# Substitutions in a minibinder against an excisionase family protein

The target was a bacterial DNA-binding protein of the excisionase family, possibly a single domain of the full protein. Its binding site combined a helical surface, bearing polar side chains and a tyrosine, with a neighbouring loop and strand that carried lysines.

Target sequence: MGTVPRMLTIQQAADETGISYGCIRRWCLENRIVFVRSGKKYLINMDRLGDYLNGESEEGGIRDAEGNCDIRRDLL

Starting 71-residue minibinder: SNANLSPADRAFLRRSARRLRRVKKEAEGRNPKLLRRIRNFEGYIRDGELEAAVDQASEIEDYIAELEAAQ

This is the structural model for those sequences.
């Protein structure tokens, strides 16, 4: 096995994507994205997050019935 | 509410709130990312979302430690 997948904390993922901290944290709690717990921290699998976001983005933006996050609401 | 926090998490949150208030003043005009994170933390406190506040404070404290180690 070469390397672990690119894993970032919630805040680091928020910084990179522009999605709010609270939204990413909520997605973790709702099991909508892939993460592991390391102590009190969430470590987000960024490849899987990218896949999640690309699917949401390519669905036309406006047809997402409601974003549960500021960025997603803007796409609507 | 505080009802869901362990004593250790309550102590951590109280200590972090005091420290982050001081750090917020130092971040003004210098570190907009840090300032934004602290403001979001303050919002969780204001809204009573204390578990989220603990989680975000933990990340902010680690980020501060990284900044201090780089100096």
């Amino acid at each position: 096995m070469g390397t672990v997948p690119r894993m970032l904390t919630i805040q680091q993922a928020a910084d990179e994507t522009g999605i709010s901290y609270g939204c990413i944290r909520r997605w973790c709690l709702e099991n909508r994205i892939v993460f592991v717990r390391s102590g009190k921290k969430y470590l987000i699998n960024m490849d899987r997050l990218g896949d999640y976001l690309n699917g949401e983005s390519e669905e036309g933006g406006i047809r997402d019935a409601e974003g549960n996050c500021d960025i997603r609401r803007d796409l609507l | 509410s505080n009802a869901n926090l362990s004593p250790a998490d309550r102590a951590f949150l109280r200590r972090s709130a005091r420290r982050l208030r001081r750090v917020k003043k130092e971040a003004e005009g210098r570190n907009p990312k840090l300032l934004r994170r602290i403001r979001n933390f303050e919002g969780y406190i204001r809204d009573g979302e204390l578990e989220a506040a603990v989680d975000q404070a933990s990340e902010i404290e680690d980020y501060i430690a990284e900044l201090e180690a780089a100096q």

All structures and binding changes described here were computational predictions, not experimental observations.

In the starting model, binder helix 3 supplied most of the interface. Its Gln56 and Glu59 lay against target Gln11 and Tyr21, flanked by salt bridges from binder Asp55 to target Arg25 and from binder Asp62 to target Lys41. Helix 2 contributed Arg37 and Tyr44, while Asp9 in helix 1 paired with target Lys40. Each binder mutant was made from, and compared with, the best design so far, called the reference.

## Arg10 to Leu, Lys25 to Arg and Glu59 to Asp

These substitutions hurt predicted binding. Binder Arg10 and Lys25, in helix 1, had no lasting contact with the target. Glu59, however, had hydrogen-bonded to target Thr9 and the backbone of target Ile10 and Gln11, while resting against target Gln11 and Tyr21. The mutant could not be placed reliably, and the shortening of residue 59 was the likeliest cause.

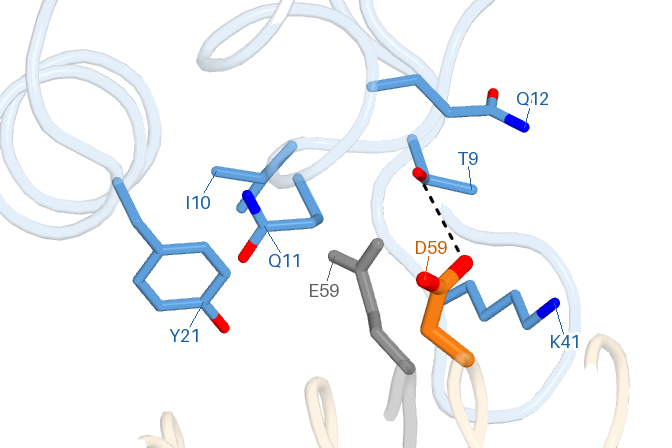
Binder Glu59 (gray) to Asp (orange), with target residues in blue, including Thr9, Ile10, Gln11 and Tyr21. Here and below, any dashes link polar atoms that lie close in one sampled model; the text goes by what most predictions agree on, which may be fewer bonds.

## Glu59 to Asp

For binding to the target, Glu59 to Asp alone was predicted to be harmful. Again no dependable arrangement emerged. Aspartate keeps the negative charge but is one methylene shorter, which suggested that the carboxylate needed the full reach of glutamate to meet target Thr9 and the adjacent backbone.

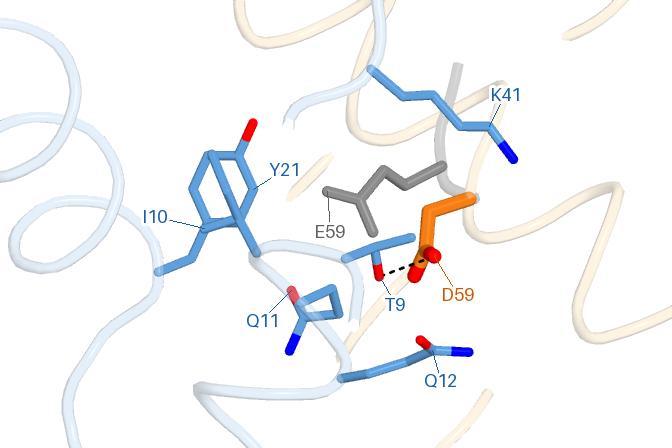
Binder Glu59 to Asp beside target Thr9, Ile10, Gln11 and Tyr21.

## Glu59 to His

Swapped into the reference, Glu59 to His severely impaired modelled binding, leaving the binder's position uncertain. Backbone NH groups near the start of a helix, as at target Ile10 and Gln11, are good partners for a carboxylate. A bulkier, mostly neutral imidazole was probably a poor replacement.

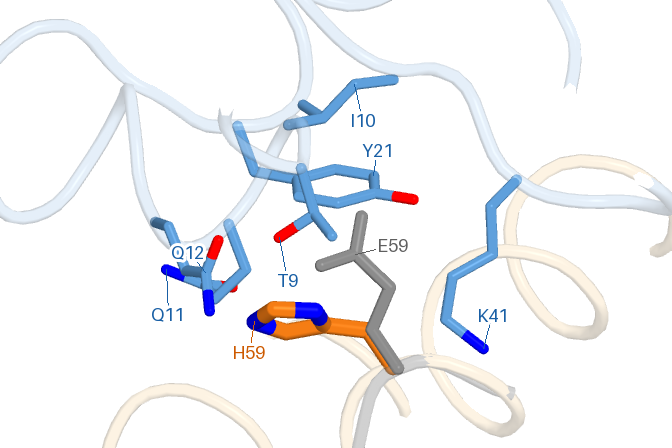
Binder Glu59 to His, overlaid on the reference pose, near target Thr9, Ile10 and Gln11.

## Lys33 to His, Gln56 to Glu and Glu59 to Asp

This combination greatly hurt predicted binding and gave no trustworthy complex. Binder Lys33, in helix 2, had lacked a steady partner, but Gln56 had hydrogen-bonded to target Gln11 and met target Tyr21 through packing and a backbone hydrogen bond. An extra negative charge at position 56 may have compounded the cost of Asp59.

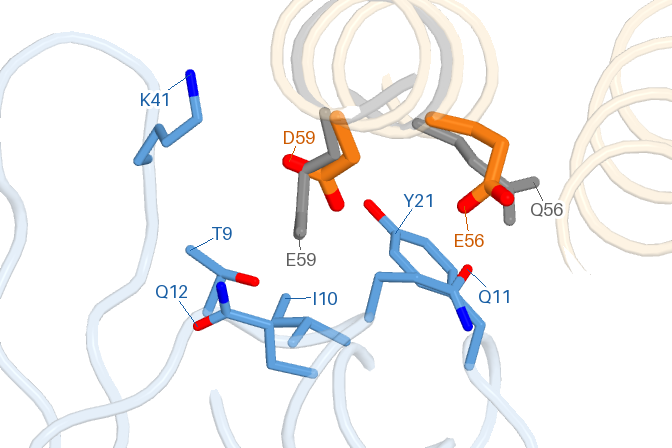
Binder Gln56 to Glu and Glu59 to Asp, overlaid on the reference pose, near target Thr9, Gln11 and Tyr21.

## Glu51 to Trp, Ala52 to Glu and Gln56 to Phe

For computed binding, these helix 3 substitutions were very harmful. Binder Glu51 had only grazed target Arg25, whereas Ala52 had packed against it. Larger residues might have crowded that arginine, and Phe56 lacked an amide to offer target Gln11. Without a reliable structure the cause remained open, but retaining Glu59 was evidently not enough.

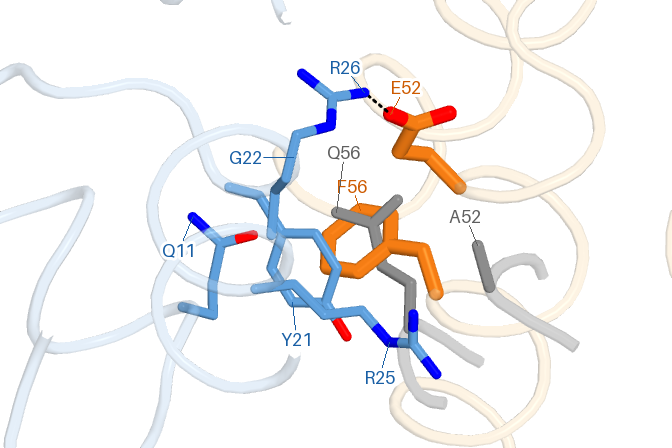
Binder Ala52 to Glu and Gln56 to Phe near target Gln11, Tyr21 and Arg25.

## Arg37 to His, Ser58 to Ala and Glu59 to Gln

Introduced into the reference, these substitutions sharply impaired predicted binding, and no clear binding mode remained. Binder Arg37 had formed a salt bridge with target Asp15 and leaned on target Gln11, while Ser58 had hydrogen-bonded to target Lys41. Gln59 preserved the length of glutamate without its charge. Any of these losses could have contributed, and the starting design remained the reference.

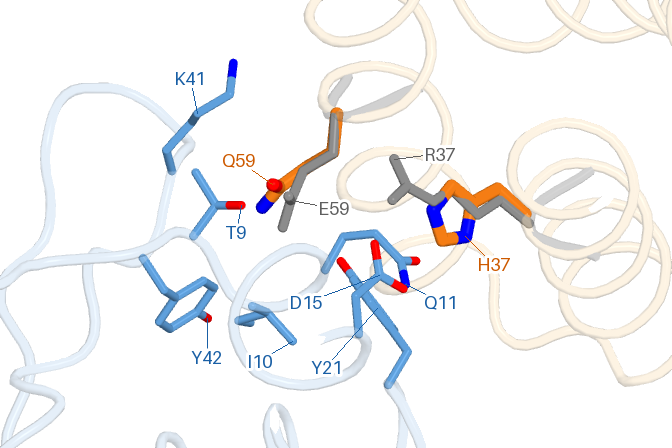
Binder Arg37 to His and Glu59 to Gln, overlaid on the reference pose, near target Thr9, Gln11 and Asp15.

## Leu35 to Val, Tyr44 to Phe and Asp55 to Gln

These substitutions helped predicted binding, and the mutant became the reference. In binder helix 2, position 35 had no steady target contact before or after, while Phe44 kept the packing against target Tyr21 and extended it to Gly22. Glycine leaves a helix surface open, which may have suited a nonpolar ring.

Binder Gln55 exchanged the salt bridge with target Arg25 for a hydrogen bond, also bonding to the backbone of target Lys40 and touching target Tyr42. Binder Glu59 gained a hydrogen bond to target Tyr21 and contact with target Lys41 but lost its bond to target Ile10, and binder Ser58 released target Lys41. No single substitution could be credited.

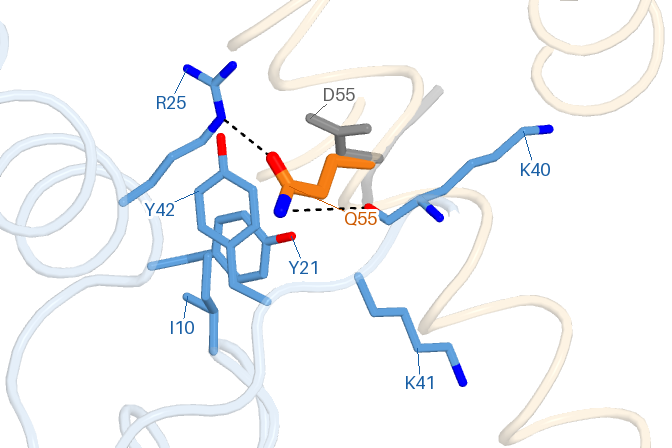
Binder Asp55 to Gln among target Arg25, Lys40 and Tyr42.

## Arg15 to Lys, Lys25 to Arg and Gln55 to Asp

For modelled binding, this set was beneficial, and it was carried forward. Neither helix 1 position engaged the target steadily. The restored binder Asp55 gave up the glutamine's contacts, recovered the salt bridge with target Arg25 and made a backbone hydrogen bond to target Tyr21. Binder Glu59 lost its contacts with target Tyr21 and Lys41. Charge pairing plausibly explained the gain, suggesting that Gln55 had not driven the previous one.

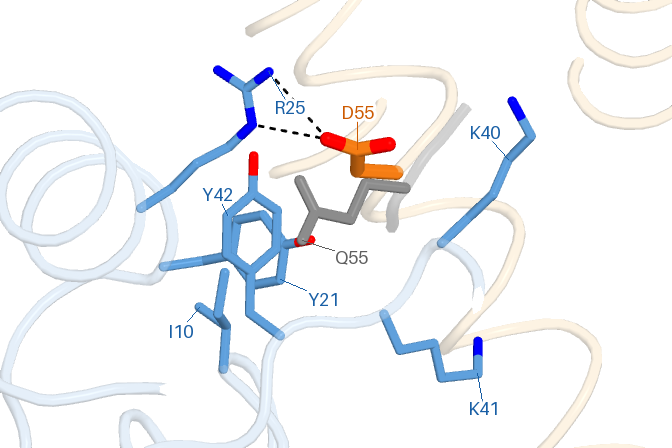
Binder Gln55 to Asp among target Tyr21, Arg25, Lys40 and Tyr42.

## Asn40 to Tyr, Ala52 to Trp and Glu59 to Ile

Placed in the reference, these substitutions greatly impaired predicted binding and left the complex unresolved. In the reference, binder Glu59 bonded to target Thr9 and the backbone of both Ile10 and Gln11, which an isoleucine side chain could not do. Large rings also replaced binder Asn40, at the edge of target Tyr21, and Ala52, against target Arg25, so crowding may have added to the loss.

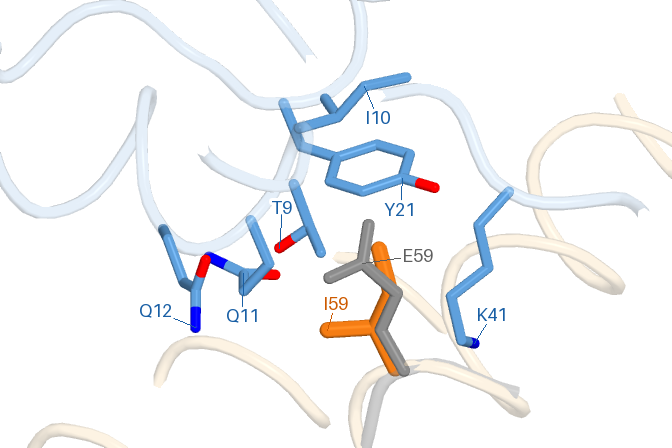
Binder Glu59 to Ile, overlaid on the reference pose, near target Thr9, Ile10 and Gln11.

## Lys33 to Arg, Gln56 to Val and Glu59 to Leu

These changes badly hurt computed binding, and the binder found no convincing placement. Binder Lys33 had merely brushed target Asp15, and arginine conserved its charge. The likelier problem was that Val56 and Leu59 offered only hydrocarbon to target Thr9 and Gln11, where polar side chains had supplied hydrogen bonds.

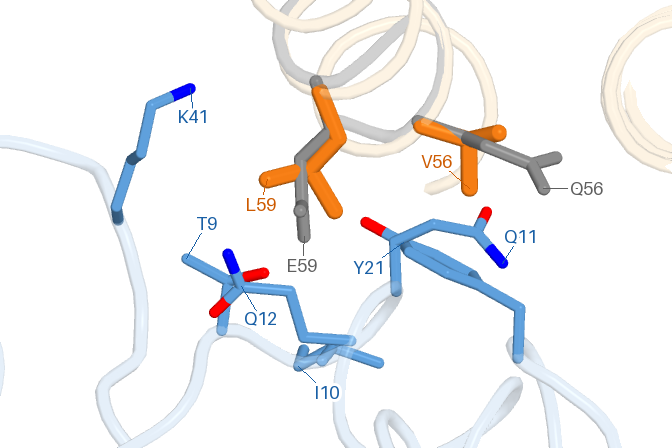
Binder Gln56 to Val and Glu59 to Leu, overlaid on the reference pose, near target Thr9, Gln11 and Tyr21.

## Lys24 to Arg, Asn40 to Ser and Ser58 to Asp

For binding to the target, these substitutions were predicted to be beneficial, and all entered the reference. Binder position 24, in helix 1, still had no steady partner, and Ser40, in helix 2, skimmed target Tyr21 as asparagine had. In helix 3, the hydrogen bond that Ser58 made to target Lys41 in the outgoing reference became a salt bridge from Asp58. This charge pair was the most plausible source of the gain, although it was not tested alone.

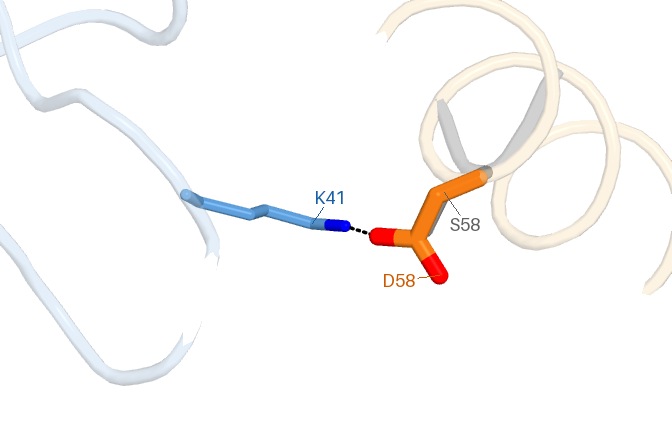
Binder Ser58 to Asp beside target Lys41.

## Asp58 to Pro

Swapped into the reference, Asp58 to Pro strongly impaired predicted binding. The salt bridge with target Lys41 disappeared, and proline made no lasting contact in its place. Because proline lacks a backbone NH, it may also have distorted helix 3 immediately before binder Glu59.

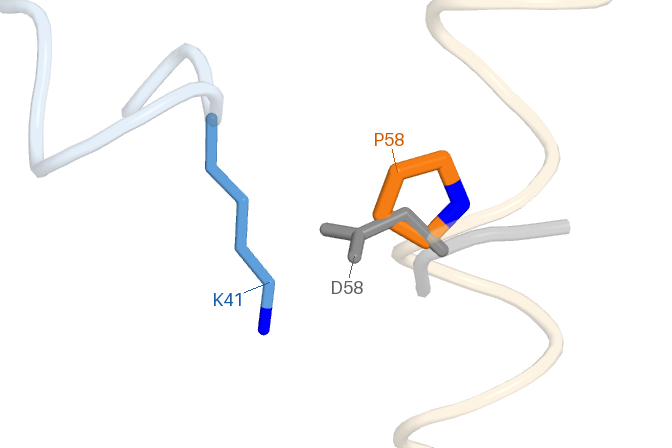
Binder Asp58 to Pro beside target Lys41.

## Arg37 to Ser, Glu59 to Tyr and Asp62 to Glu

This combination severely hurt modelled binding. It removed the charge that binder Arg37 had presented to target Asp15, replaced the carboxylate beside target Thr9 with a bulky phenol, and lengthened binder residue 62, a partner of target Lys41. The resulting geometry was too uncertain to separate these effects.

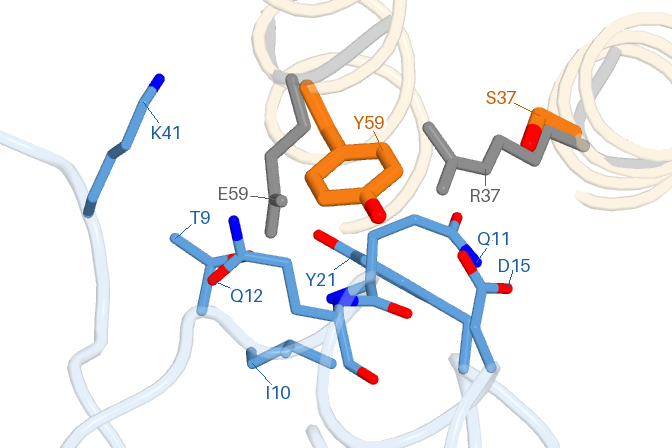
Binder Arg37 to Ser and Glu59 to Tyr, overlaid on the reference pose, near target Thr9, Gln11 and Asp15.

## Arg37 to Asn, Asp55 to Leu and Glu59 to Leu

For predicted binding, these substitutions together were very harmful, yielding no well-defined complex. The leucines could reproduce neither the salt bridge to target Arg25 nor the hydrogen bonds around target Thr9. Binder Asn37 also gave up a charge facing target Asp15, but this mutant could not reveal its individual effect.

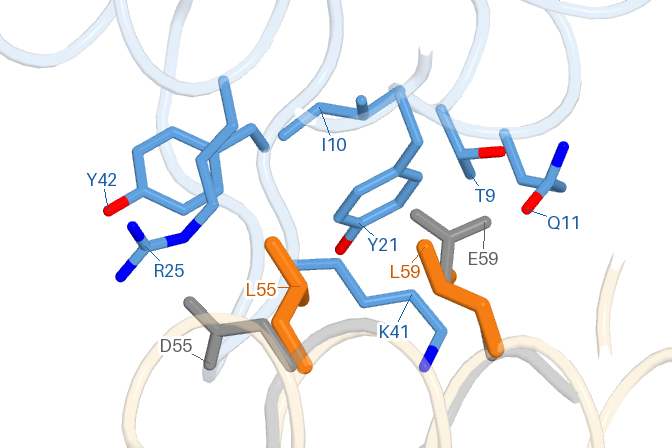
Binder Asp55 to Leu and Glu59 to Leu, overlaid on the reference pose, near target Thr9, Gln11 and Arg25.

## Arg37 to Asn

Introduced alone, Arg37 to Asn boosted predicted binding and was kept. Binder Asn37 lost the salt bridge but hydrogen-bonded to both target Gln11 and Asp15, while still packing against Gln11. A compact amide, able to donate and accept hydrogen bonds, apparently suited this pair better than a long, flexible cation. The preceding loss therefore probably arose from the leucines.

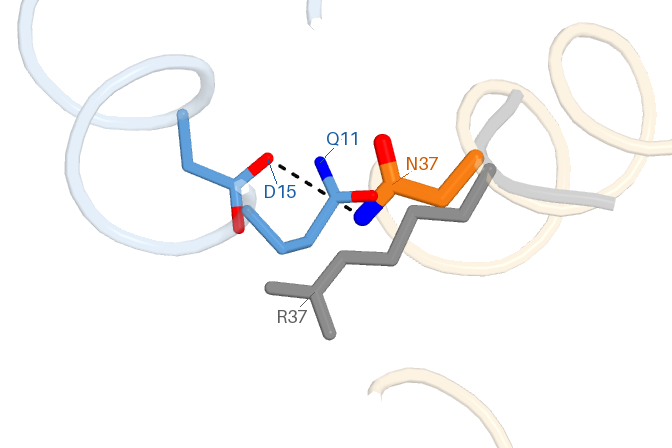
Binder Arg37 to Asn beside target Gln11 and Asp15.

## Ala11 to Tyr, Asn37 to Arg and Glu59 to Asp

These substitutions greatly hurt computed binding. Binder position 11, in helix 1, remained without a steady partner, and Arg37 resumed its former contacts at the expense of the asparagine's hydrogen bonds. Binder Asp59 still packed against target Gln11 and bonded to its backbone, but lost target Thr9 and Ile10 and paired with target Lys41 instead.

A salt bridge from binder Asp9 to target Lys40 and a backbone hydrogen bond between binder Asp58 and target Lys41 did not compensate. The result agreed with the single substitutions at positions 37 and 59.

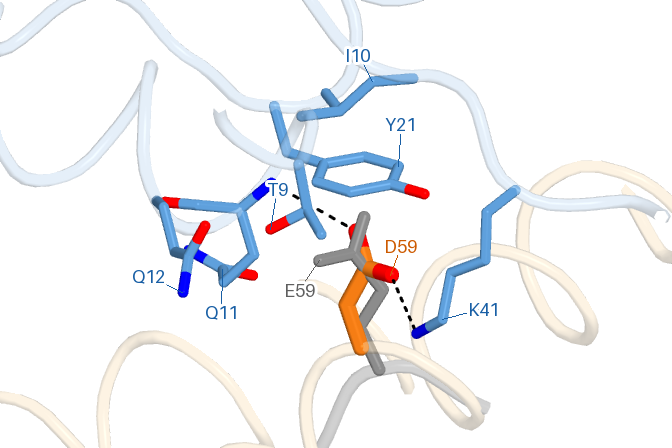
Binder Glu59 to Asp near target Thr9, Ile10, Gln11 and Lys41.

## Glu59 to Met

For modelled binding, Glu59 to Met was very harmful, and the binder could not be positioned with confidence. Methionine is long and flexible but has no carboxylate. Together with the aspartate mutant, it suggested that neither reach nor charge alone satisfied target Thr9 and the neighbouring backbone.

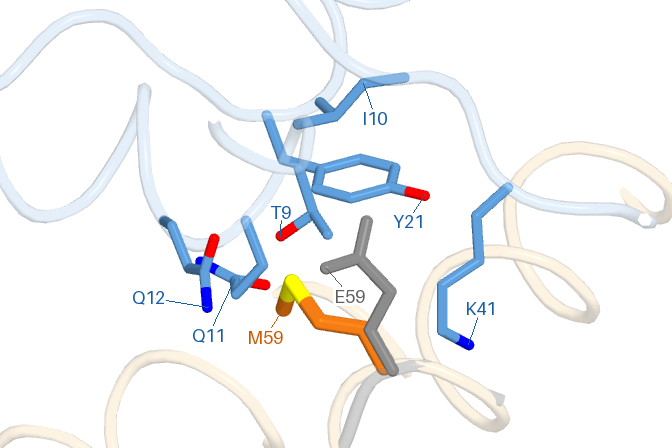
Binder Glu59 to Met, overlaid on the reference pose, near target Thr9, Ile10 and Gln11.

## The resulting design and the target's preferences

The best design was the reference established by Arg37 to Asn alone, and its predicted binding was far better than that of the start. It also carried Arg15 to Lys, Lys24 to Arg, Lys25 to Arg, Leu35 to Val, Asn40 to Ser, Tyr44 to Phe and Ser58 to Asp.

Final sequence: SNANLSPADRAFLRKSARRLRRVRREAEGRNPKLVRNIRSFEGFIRDGELEAAVDQADEIEDYIAELEAAQ

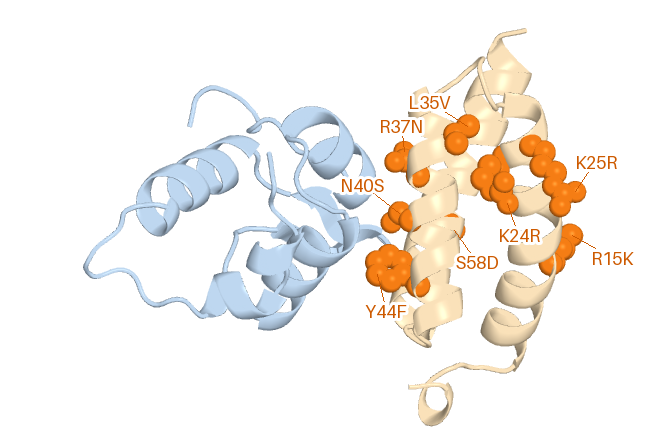
The final complex, with the target pale blue, the binder pale orange and side chains that differ from the start as orange spheres.

The predictions favored an acidic, polar face on binder helix 3. The clearest preference was for glutamate at position 59, reaching target Thr9 and the backbone of Ile10 and Gln11. Around it, binder Asp55 paired with target Arg25, Asp58 with target Lys40 and Lys41, and Asp62 with target Lys41. Binder Gln56 spanned target Gln11 and Tyr21, and the small Ala52 fitted against target Arg25, although the evidence for positions 52, 55, 56 and 62 came only from combined substitutions.

On binder helix 2, the predictions favored asparagine over arginine at position 37, facing target Gln11 and Asp15. The best model also set the ring of Phe44 against target Tyr21 and Gly22, and Lys33 in a salt bridge with target Asp15. The changes to avoid, on these predictions, were any tested replacement of Glu59, proline at position 58 and, less certainly, bulk at position 52 or hydrophobic residues at positions 55 and 56.